# Fitting a helical minibinder to an MmcQ/YjbR surface

How can a few helices cover exposed aromatic rings while also satisfying the charges beside them? That was the problem posed by this site on an MmcQ/YjbR family DNA-binding protein from Actinomycetes. Tryptophan, tyrosine and phenylalanine offered nonpolar surface, but they lay among arginines and aspartates, which are costly to remove from water without a polar partner.

The target sequence: MTPEQVREFALAMPEAVEQETWGHPTFRVRDRIFASTSADGVVAIIRASKEDQAELMAADPETYDPADYFGRYGWVRAQLASADPDEIRELVVEGWRRAAPKRLVARYDGTPARTPGR

The starting binder, 79 residues long: SEKERIRRQMEGHRERLQRLKKRIDKVMERYPDDDEFIDKAMVLLAGINDILRKKNPTEADVKRARELLDSLEELLDAM

Predicted starting complex, target first:
């Protein structure tokens, strides 16, 4: 997959903006970063959880590893050459949910779960 | 040679980065939920590592890595 696809996934999120930061594309909601791509377009760094990071690394250790230093805070690094676009899309959505204000996340989730199993 | 001087300077940058990471440890220990610091430091680390992994770094790369390391130190000094 490509860094342009990461950009598309990130900018589809409510109130997401792109801001170049020290030479890197960053994707932010209310000024909080939830994803970034490297300047050479080889990797993405995505806000995640330690649990999700561990699951991704166990399933696909060639693609996923901890971001430098901040991997211990849940940030994951993804090799875009081997990454599955559908999986990256879900990871970007979850990153946005972690960064966005709770009321914005609730609005995005939209309809309350009135029927079990939704 | 110029290549050897650049390689030595980049190794100095790697050593500096390791010292600054120890300072990040202290900030995160004291302020574990400071998302603004985490976001800024994460971007700076990513930029520094992009340069440090270059196979054939240039003099411009040495200068740029120093600027990012200075920015990281400045961020840490403000904490």
């Amino acid at each position: 997959m490509t860094p342009e696809q990461v950009r598309e996934f990130a900018l589809a999120m409510p109130e997401a903006v792109e801001q170049e930061t020290w030479g890197h594309p960053t994707f932010r909601v209310r000024d909080r970063i939830f994803a970034s791509t490297s300047a050479d377009g080889v990797v993405a760094i995505i806000r995640a959880s330690k649990e999700d990071q561990a699951e991704l690394m166990a399933a696909d250790p060639e693609t996923y590893d901890p971001a430098d230093y901040f991997g211990r805070y849940g940030w994951v690094r993804a090799q875009l050459a081997s990454a599955d676009p559908d999986e990256i899309r879900e990871l970007v959505v979850e990153g946005w949910r972690r960064a966005a204000p709770k009321r914005l996340v609730a609005r995005y989730d939209g309809t309350p779960a009135r029927t079990p199993g939704r | 040679s110029e290549k050897e001087r650049i390689r030595r300077q980049m190794e100095g940058h790697r050593e500096r980065l390791q010292r600054l990471k120890k300072r990040i440890d202290k900030v995160m220990e004291r302020y574990p939920d400071d998302d603004e610091f985490i976001d800024k430091a994460m971007v700076l680390l990513a930029g520094i590592n992009d340069i440090l992994r270059k196979k054939n770094p240039t003099e411009a790369d040495v200068k740029r890595a120093r600027e990012l390391l200075d920015s990281l130190e400045e961020l840490l000094d403000a904490m």

Every structure and outcome here was computed by predicting the complex and rating its interface, and none was measured. Each step edited the working design, meaning the best binder so far, and was compared with it.

## The aromatic contacts of helices 1 and 2

Step 1, p.Lys21Trp + p.Val43Met, reduced predicted binding. On binder helix 1, Lys21 had only grazed the target's Tyr69, while on helix 2, Val43 had rested against the target's Thr21 and Trp22. Both replacements were bulkier, so crowding was plausible. However, the variant could not be placed reliably on the target, and neither edit could be singled out.

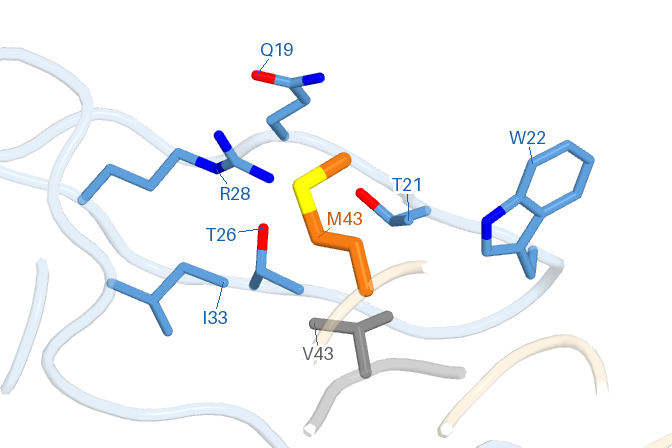
The p.Val43Met edit, with the old side chain in gray, the new one in orange, and target residues including Thr21, Trp22, Thr26 and Ile33 in blue. Only one of the repeated predictions is pictured each time, with dashes for its possible hydrogen bonds; a bond that most other predictions lack is treated as absent in the text.

In step 2, p.Met28Val + p.Leu44Phe ranked far lower. The binder's Met28 had lain against target Tyr73, and its Leu44 against Trp22, in a target loop. Valine has less reach than methionine, and phenylalanine puts a rigid ring in place of a branched chain. Either might have spoiled the fit, but there was no dependable structure to show which.

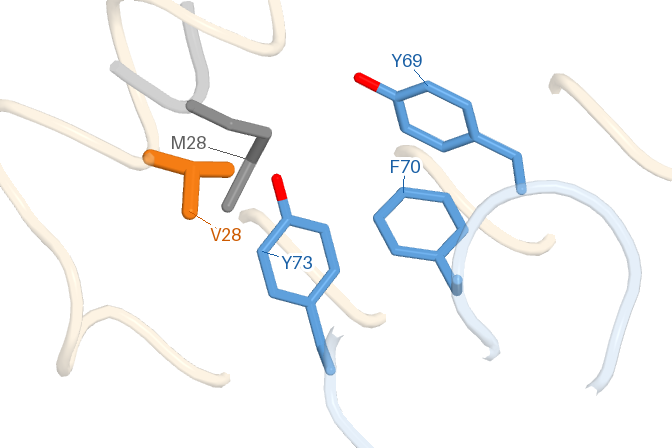
The p.Met28Val edit beside target Tyr69, Phe70 and Tyr73.

Step 3 made the single edit p.Leu44Gln, and the predicted effect was strongly negative. Leucine had offered a nonpolar surface to the ring of target Trp22, whereas glutamine brought an amide that prefers water or hydrogen bonds. The new arrangement was uncertain, but the result suggested that a well-fitted hydrophobic contact mattered here.

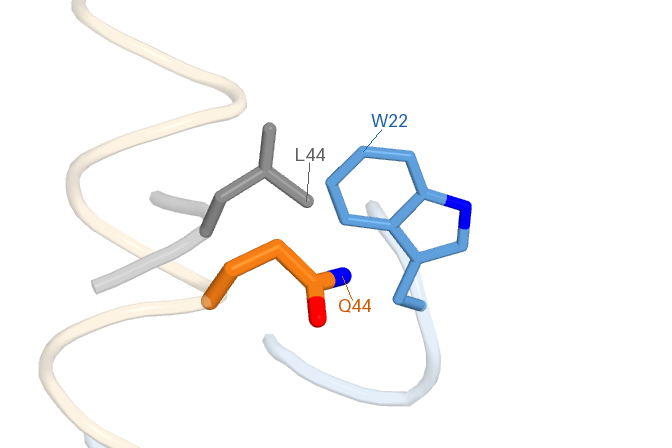
The p.Leu44Gln edit next to target Trp22.

With p.Asp25Phe, step 4 was expected to give a much weaker binder. Asp25, on binder helix 1, had hydrogen-bonded to target Tyr69 through both backbone and side chain, and had formed a salt bridge with target Arg72. A phenyl ring can supply neither the side-chain hydrogen bond nor the charge. That loss probably explained the result, although the variant's position could not be modelled with confidence.

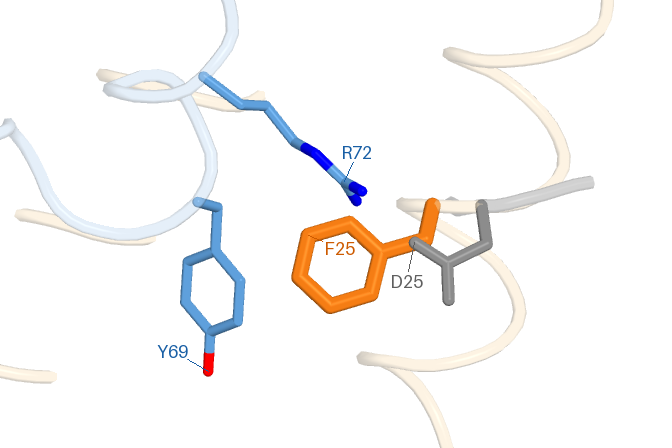
The p.Asp25Phe edit with target Tyr69 and Arg72.

Step 5, p.Lys40Trp + p.Leu44Trp, ranked lower. Both helix 2 positions touched target Trp22 before the edits, and both still did afterward, so the contacts alone did not explain the decline. Surrounding a tryptophan with more rings was evidently no guarantee of a better fit.

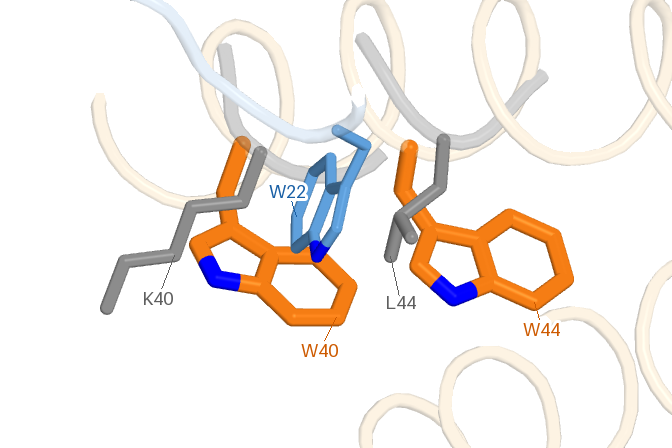
The p.Lys40Trp and p.Leu44Trp edits around target Trp22.

## The Tyr69 and Phe70 patch and its charged rim

In step 6, p.Ile24Glu + p.Asp35Glu was expected to hurt. The binder's Glu24 lay against target Tyr69, as isoleucine had. On helix 2, Glu35 kept the salt bridge to target Arg32 and added packing there, while binder Asn49 settled against target Asp68. The cost of putting a carboxylate into a formerly nonpolar contact may have outweighed those gains, though the edits were not tested separately.

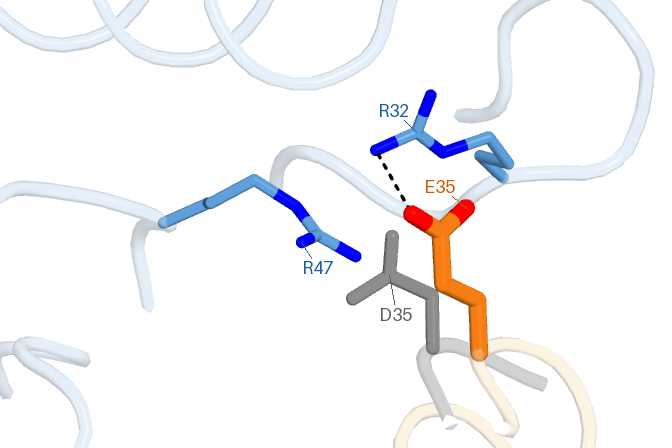
The p.Asp35Glu edit near target Arg32 and Arg47.

Step 7 introduced p.Lys21Gly, and predicted binding was reduced. Lysine's glancing contact with target Tyr69 gave way to a backbone hydrogen bond, while binder Asp25 lost its own backbone bond to that tyrosine. The binder's Asp39 gained a salt bridge to target Arg28, and its Asn49 gained packing on target Asp68. These exchanges gave no clear explanation, but glycine's tendency to destabilize helices may have contributed.

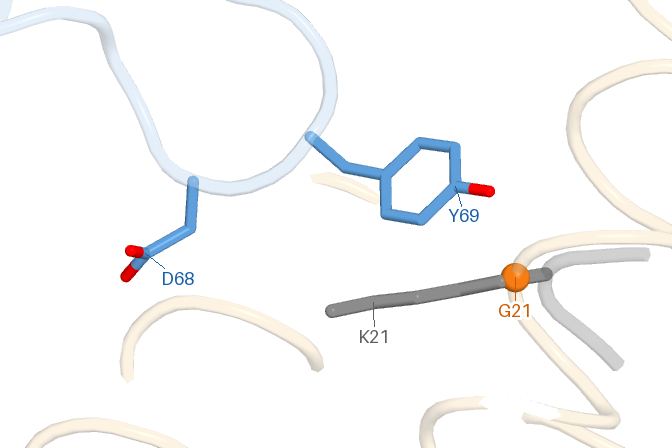
The p.Lys21Gly edit beside target Asp68 and Tyr69.

Step 8, p.Ile38Ala, greatly improved predicted binding. The isoleucine on binder helix 2 had pressed against target Phe70 and Trp75, whereas alanine only brushed Phe70. Elsewhere, binder Asn49 gained packing on target Asp68, but it had also done so in lower-ranked variants. Why might less contact be better? Perhaps isoleucine had crowded the rings, and alanine also favors helices more strongly. This variant replaced the start as the working design.

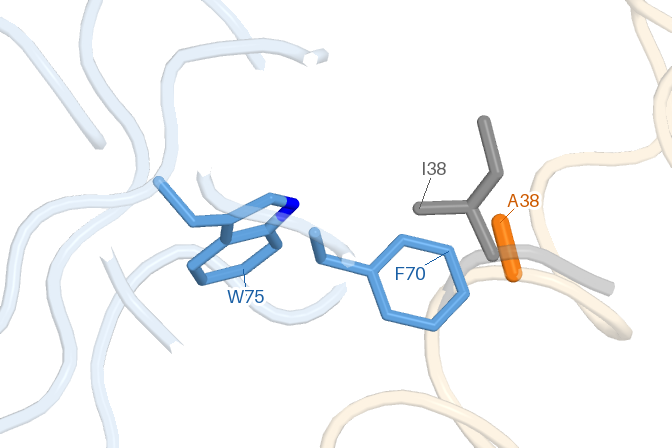
The p.Ile38Ala edit facing target Phe70 and Trp75.

## The target's strands and flanking loops

Step 9 tried p.Val43Met alone, and it ranked far lower. Valine had fitted against target Thr21 and Trp22. Methionine kept Trp22 but left Thr21, reaching instead to Thr26 and Ile33 on the target's strands. Across the interface, binder Met28 lost the contact it made with target Phe70 in the working design. The longer side chain may have nudged the whole binder out of position.

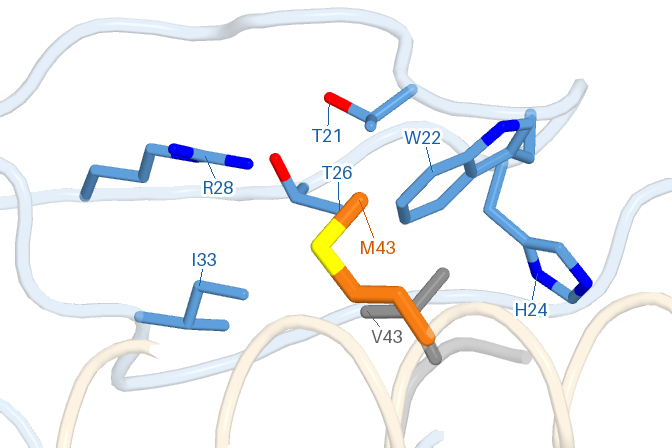
The p.Val43Met edit among target Thr21, Trp22, His24, Thr26, Arg28 and Ile33.

For p.Ile24Val + p.Gly47His, in step 10, the predicted effect was sharply negative. Gly47 on binder helix 2 had scarcely reached target His24. Histidine leaned on the target's His24 and Ser38 and hydrogen-bonded to its Ser36, and the binder also picked up contacts with target Arg32 and Ile45. But the shorter binder Val24 lost steady contact with target Tyr69, and the binder's Asp25, Ala41 and Asn49 each lost an interaction, with target Tyr69, Phe70 and Asp68 respectively. Gains on one side seemed to have come at the other's expense, through either edit or both.

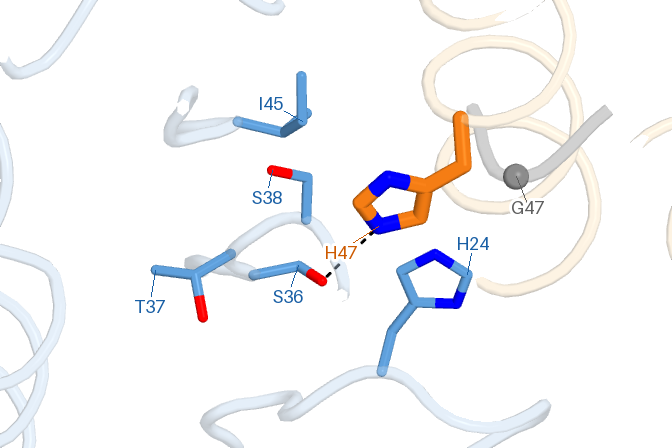
The p.Gly47His edit with target His24, Ser36 and Ser38.

Step 11, p.Ile24Phe + p.Asn49Arg, greatly reduced predicted binding. The binder's Ile24 had met target Tyr69, and its Asn49 had both touched and hydrogen-bonded to target Asp68. Arginine might seem a natural partner for that aspartate, but it is much longer than asparagine, and target Arg77 lay nearby. Bulk at either position or charge repulsion was possible, with no trustworthy structure to decide.

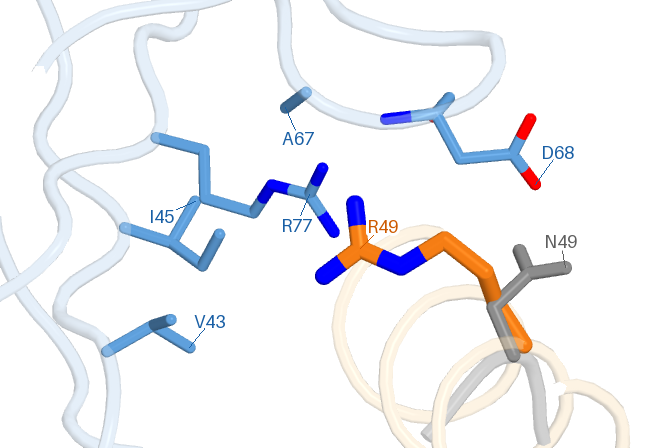
The p.Asn49Arg edit, laid onto the earlier design's pose, near target Val43, Ile45, Asp68 and Arg77.

In step 12, p.Leu44Ile + p.Arg64Met was expected to make a much weaker binder. Isoleucine still touched target Trp22, but methionine gave up the hydrogen bond from Arg64, on binder helix 3, to that residue's backbone and found no steady partner. Binder Lys40 also left Trp22, and helix 1 lost a backbone bond to target Tyr69 and packing on target Phe70. The missing arginine, isoleucine's different branching, or both may have loosened the interface.

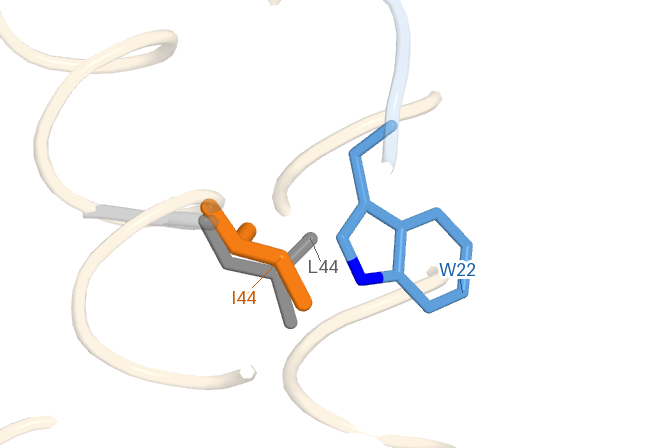
The p.Leu44Ile edit against target Trp22.

Step 13, p.Gly47Ser + p.Arg64Tyr, had a negative predicted effect. Where glycine had skimmed target His24, serine hydrogen-bonded to the backbone of target Trp22. Tyrosine lost arginine's bond to that backbone and only grazed the target's Trp22 and Gly23. The new bond may have been a poor substitute for the old, or a side chain at binder position 47 may have carried its own cost.

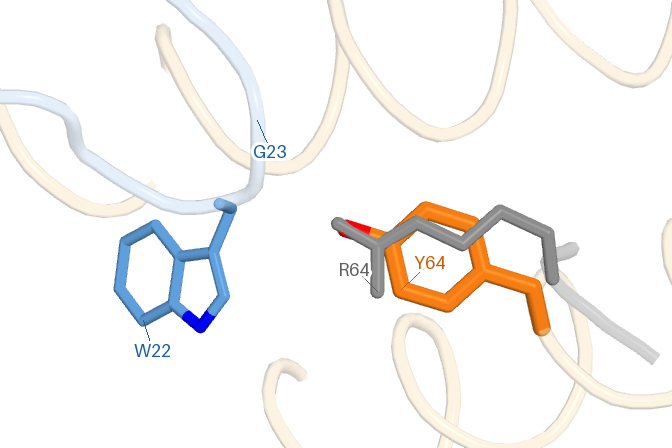
The p.Arg64Tyr edit beside target Trp22 and Gly23.

## Nonpolar side chains against the target's rings

Step 14, p.Ile24Leu, ranked higher. Isoleucine had contacted target Tyr69, and leucine reached both Tyr69 and its neighbor Phe70. The two side chains are the same size, but leucine branches one carbon farther from the backbone, which probably suited this pair of rings. The edit joined p.Ile38Ala in the working design.

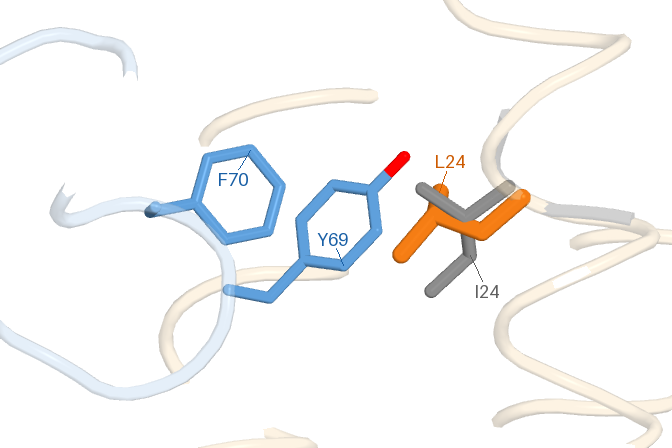
The p.Ile24Leu edit with target Tyr69 and Phe70.

With p.Asp35Val + p.Leu45Val, in step 15, predicted binding was improved. Binder position 35 exchanged its salt bridge to target Arg32 for packing against the same residue. Farther along helix 2, position 45 kept target Phe70 and traded target Tyr69 for Asp68. An exposed salt bridge often contributes little, and the smaller Val45 may have fitted more easily, but neither edit could be credited alone. Both were carried forward.

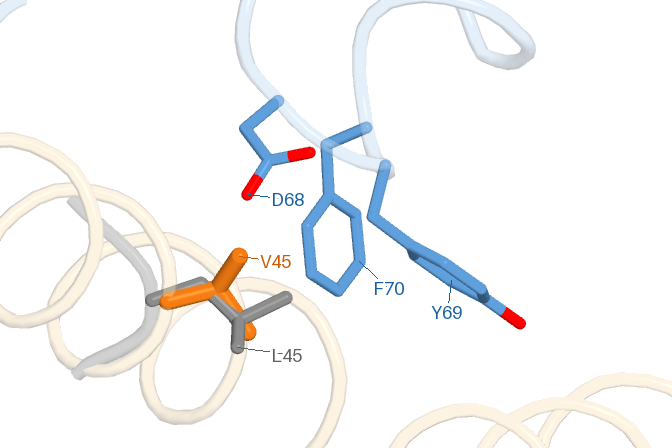
The p.Leu45Val edit near target Asp68, Tyr69 and Phe70.

Step 16, p.Leu44Phe, was expected to hurt badly. Phenylalanine lay against target Trp22 just as leucine had, so the contacts offered no explanation. Taken with the other replacements at this position, the result suggested that leucine's shape mattered as well as its nonpolar character. The working design stayed as it was.

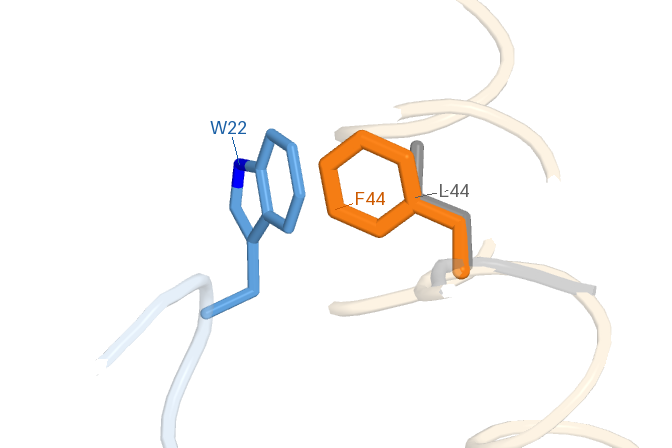
The p.Leu44Phe edit next to target Trp22.

## The whole interface

The best design was the one from step 15, carrying p.Ile24Leu + p.Asp35Val + p.Ile38Ala + p.Leu45Val. It ranked far higher than the start, and its interface was predicted with confidence.

Its sequence: SEKERIRRQMEGHRERLQRLKKRLDKVMERYPDDVEFADKAMVLVAGINDILRKKNPTEADVKRARELLDSLEELLDAM

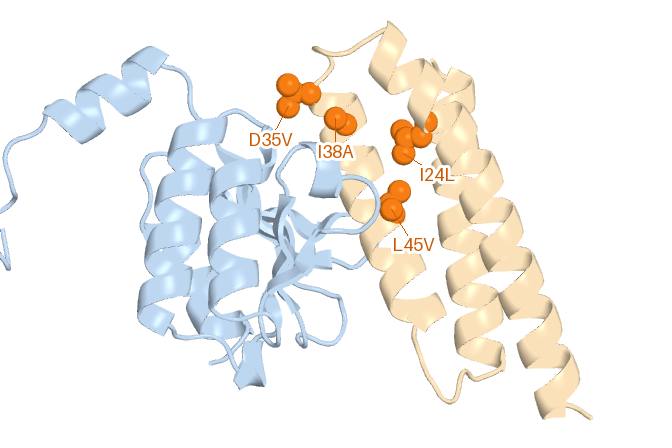
The whole final complex, with the target in pale blue, the binder in pale orange, and side chains that differ from the start as orange spheres.

So what did this target want? Around its Tyr69, Phe70, Tyr73 and Trp75, the predictions favored nonpolar, nonaromatic side chains of suitable shape. Single edits supported a small alanine at binder position 38 and leucine at 24, while the valines at 35 and 45 were supported only as a pair. The binder's Met28, Ala41 and Met42 completed that patch. At target Trp22, the predictions favored the binder's compact Val43 and its Leu44, flanked by Lys40 and Leu68.

Among the binder's polar residues, Asp25 had the clearest support, linking target Tyr69 and Arg72. Its Arg64 and Asn49 seemed worth keeping, though they were changed only alongside other edits. Its Asp39, which engaged target Arg47 and the backbone of target Ile33, was never varied.

The predictions argued against a long methionine at binder position 43, a polar or aromatic residue at 44, glycine at 21, and a ring in place of the carboxylate at 25. Every variant that added an aromatic side chain ranked lower, although most carried a second edit. Overall, they favored meeting the target's rings with modest aliphatic side chains while preserving the hydrogen bonds beside them.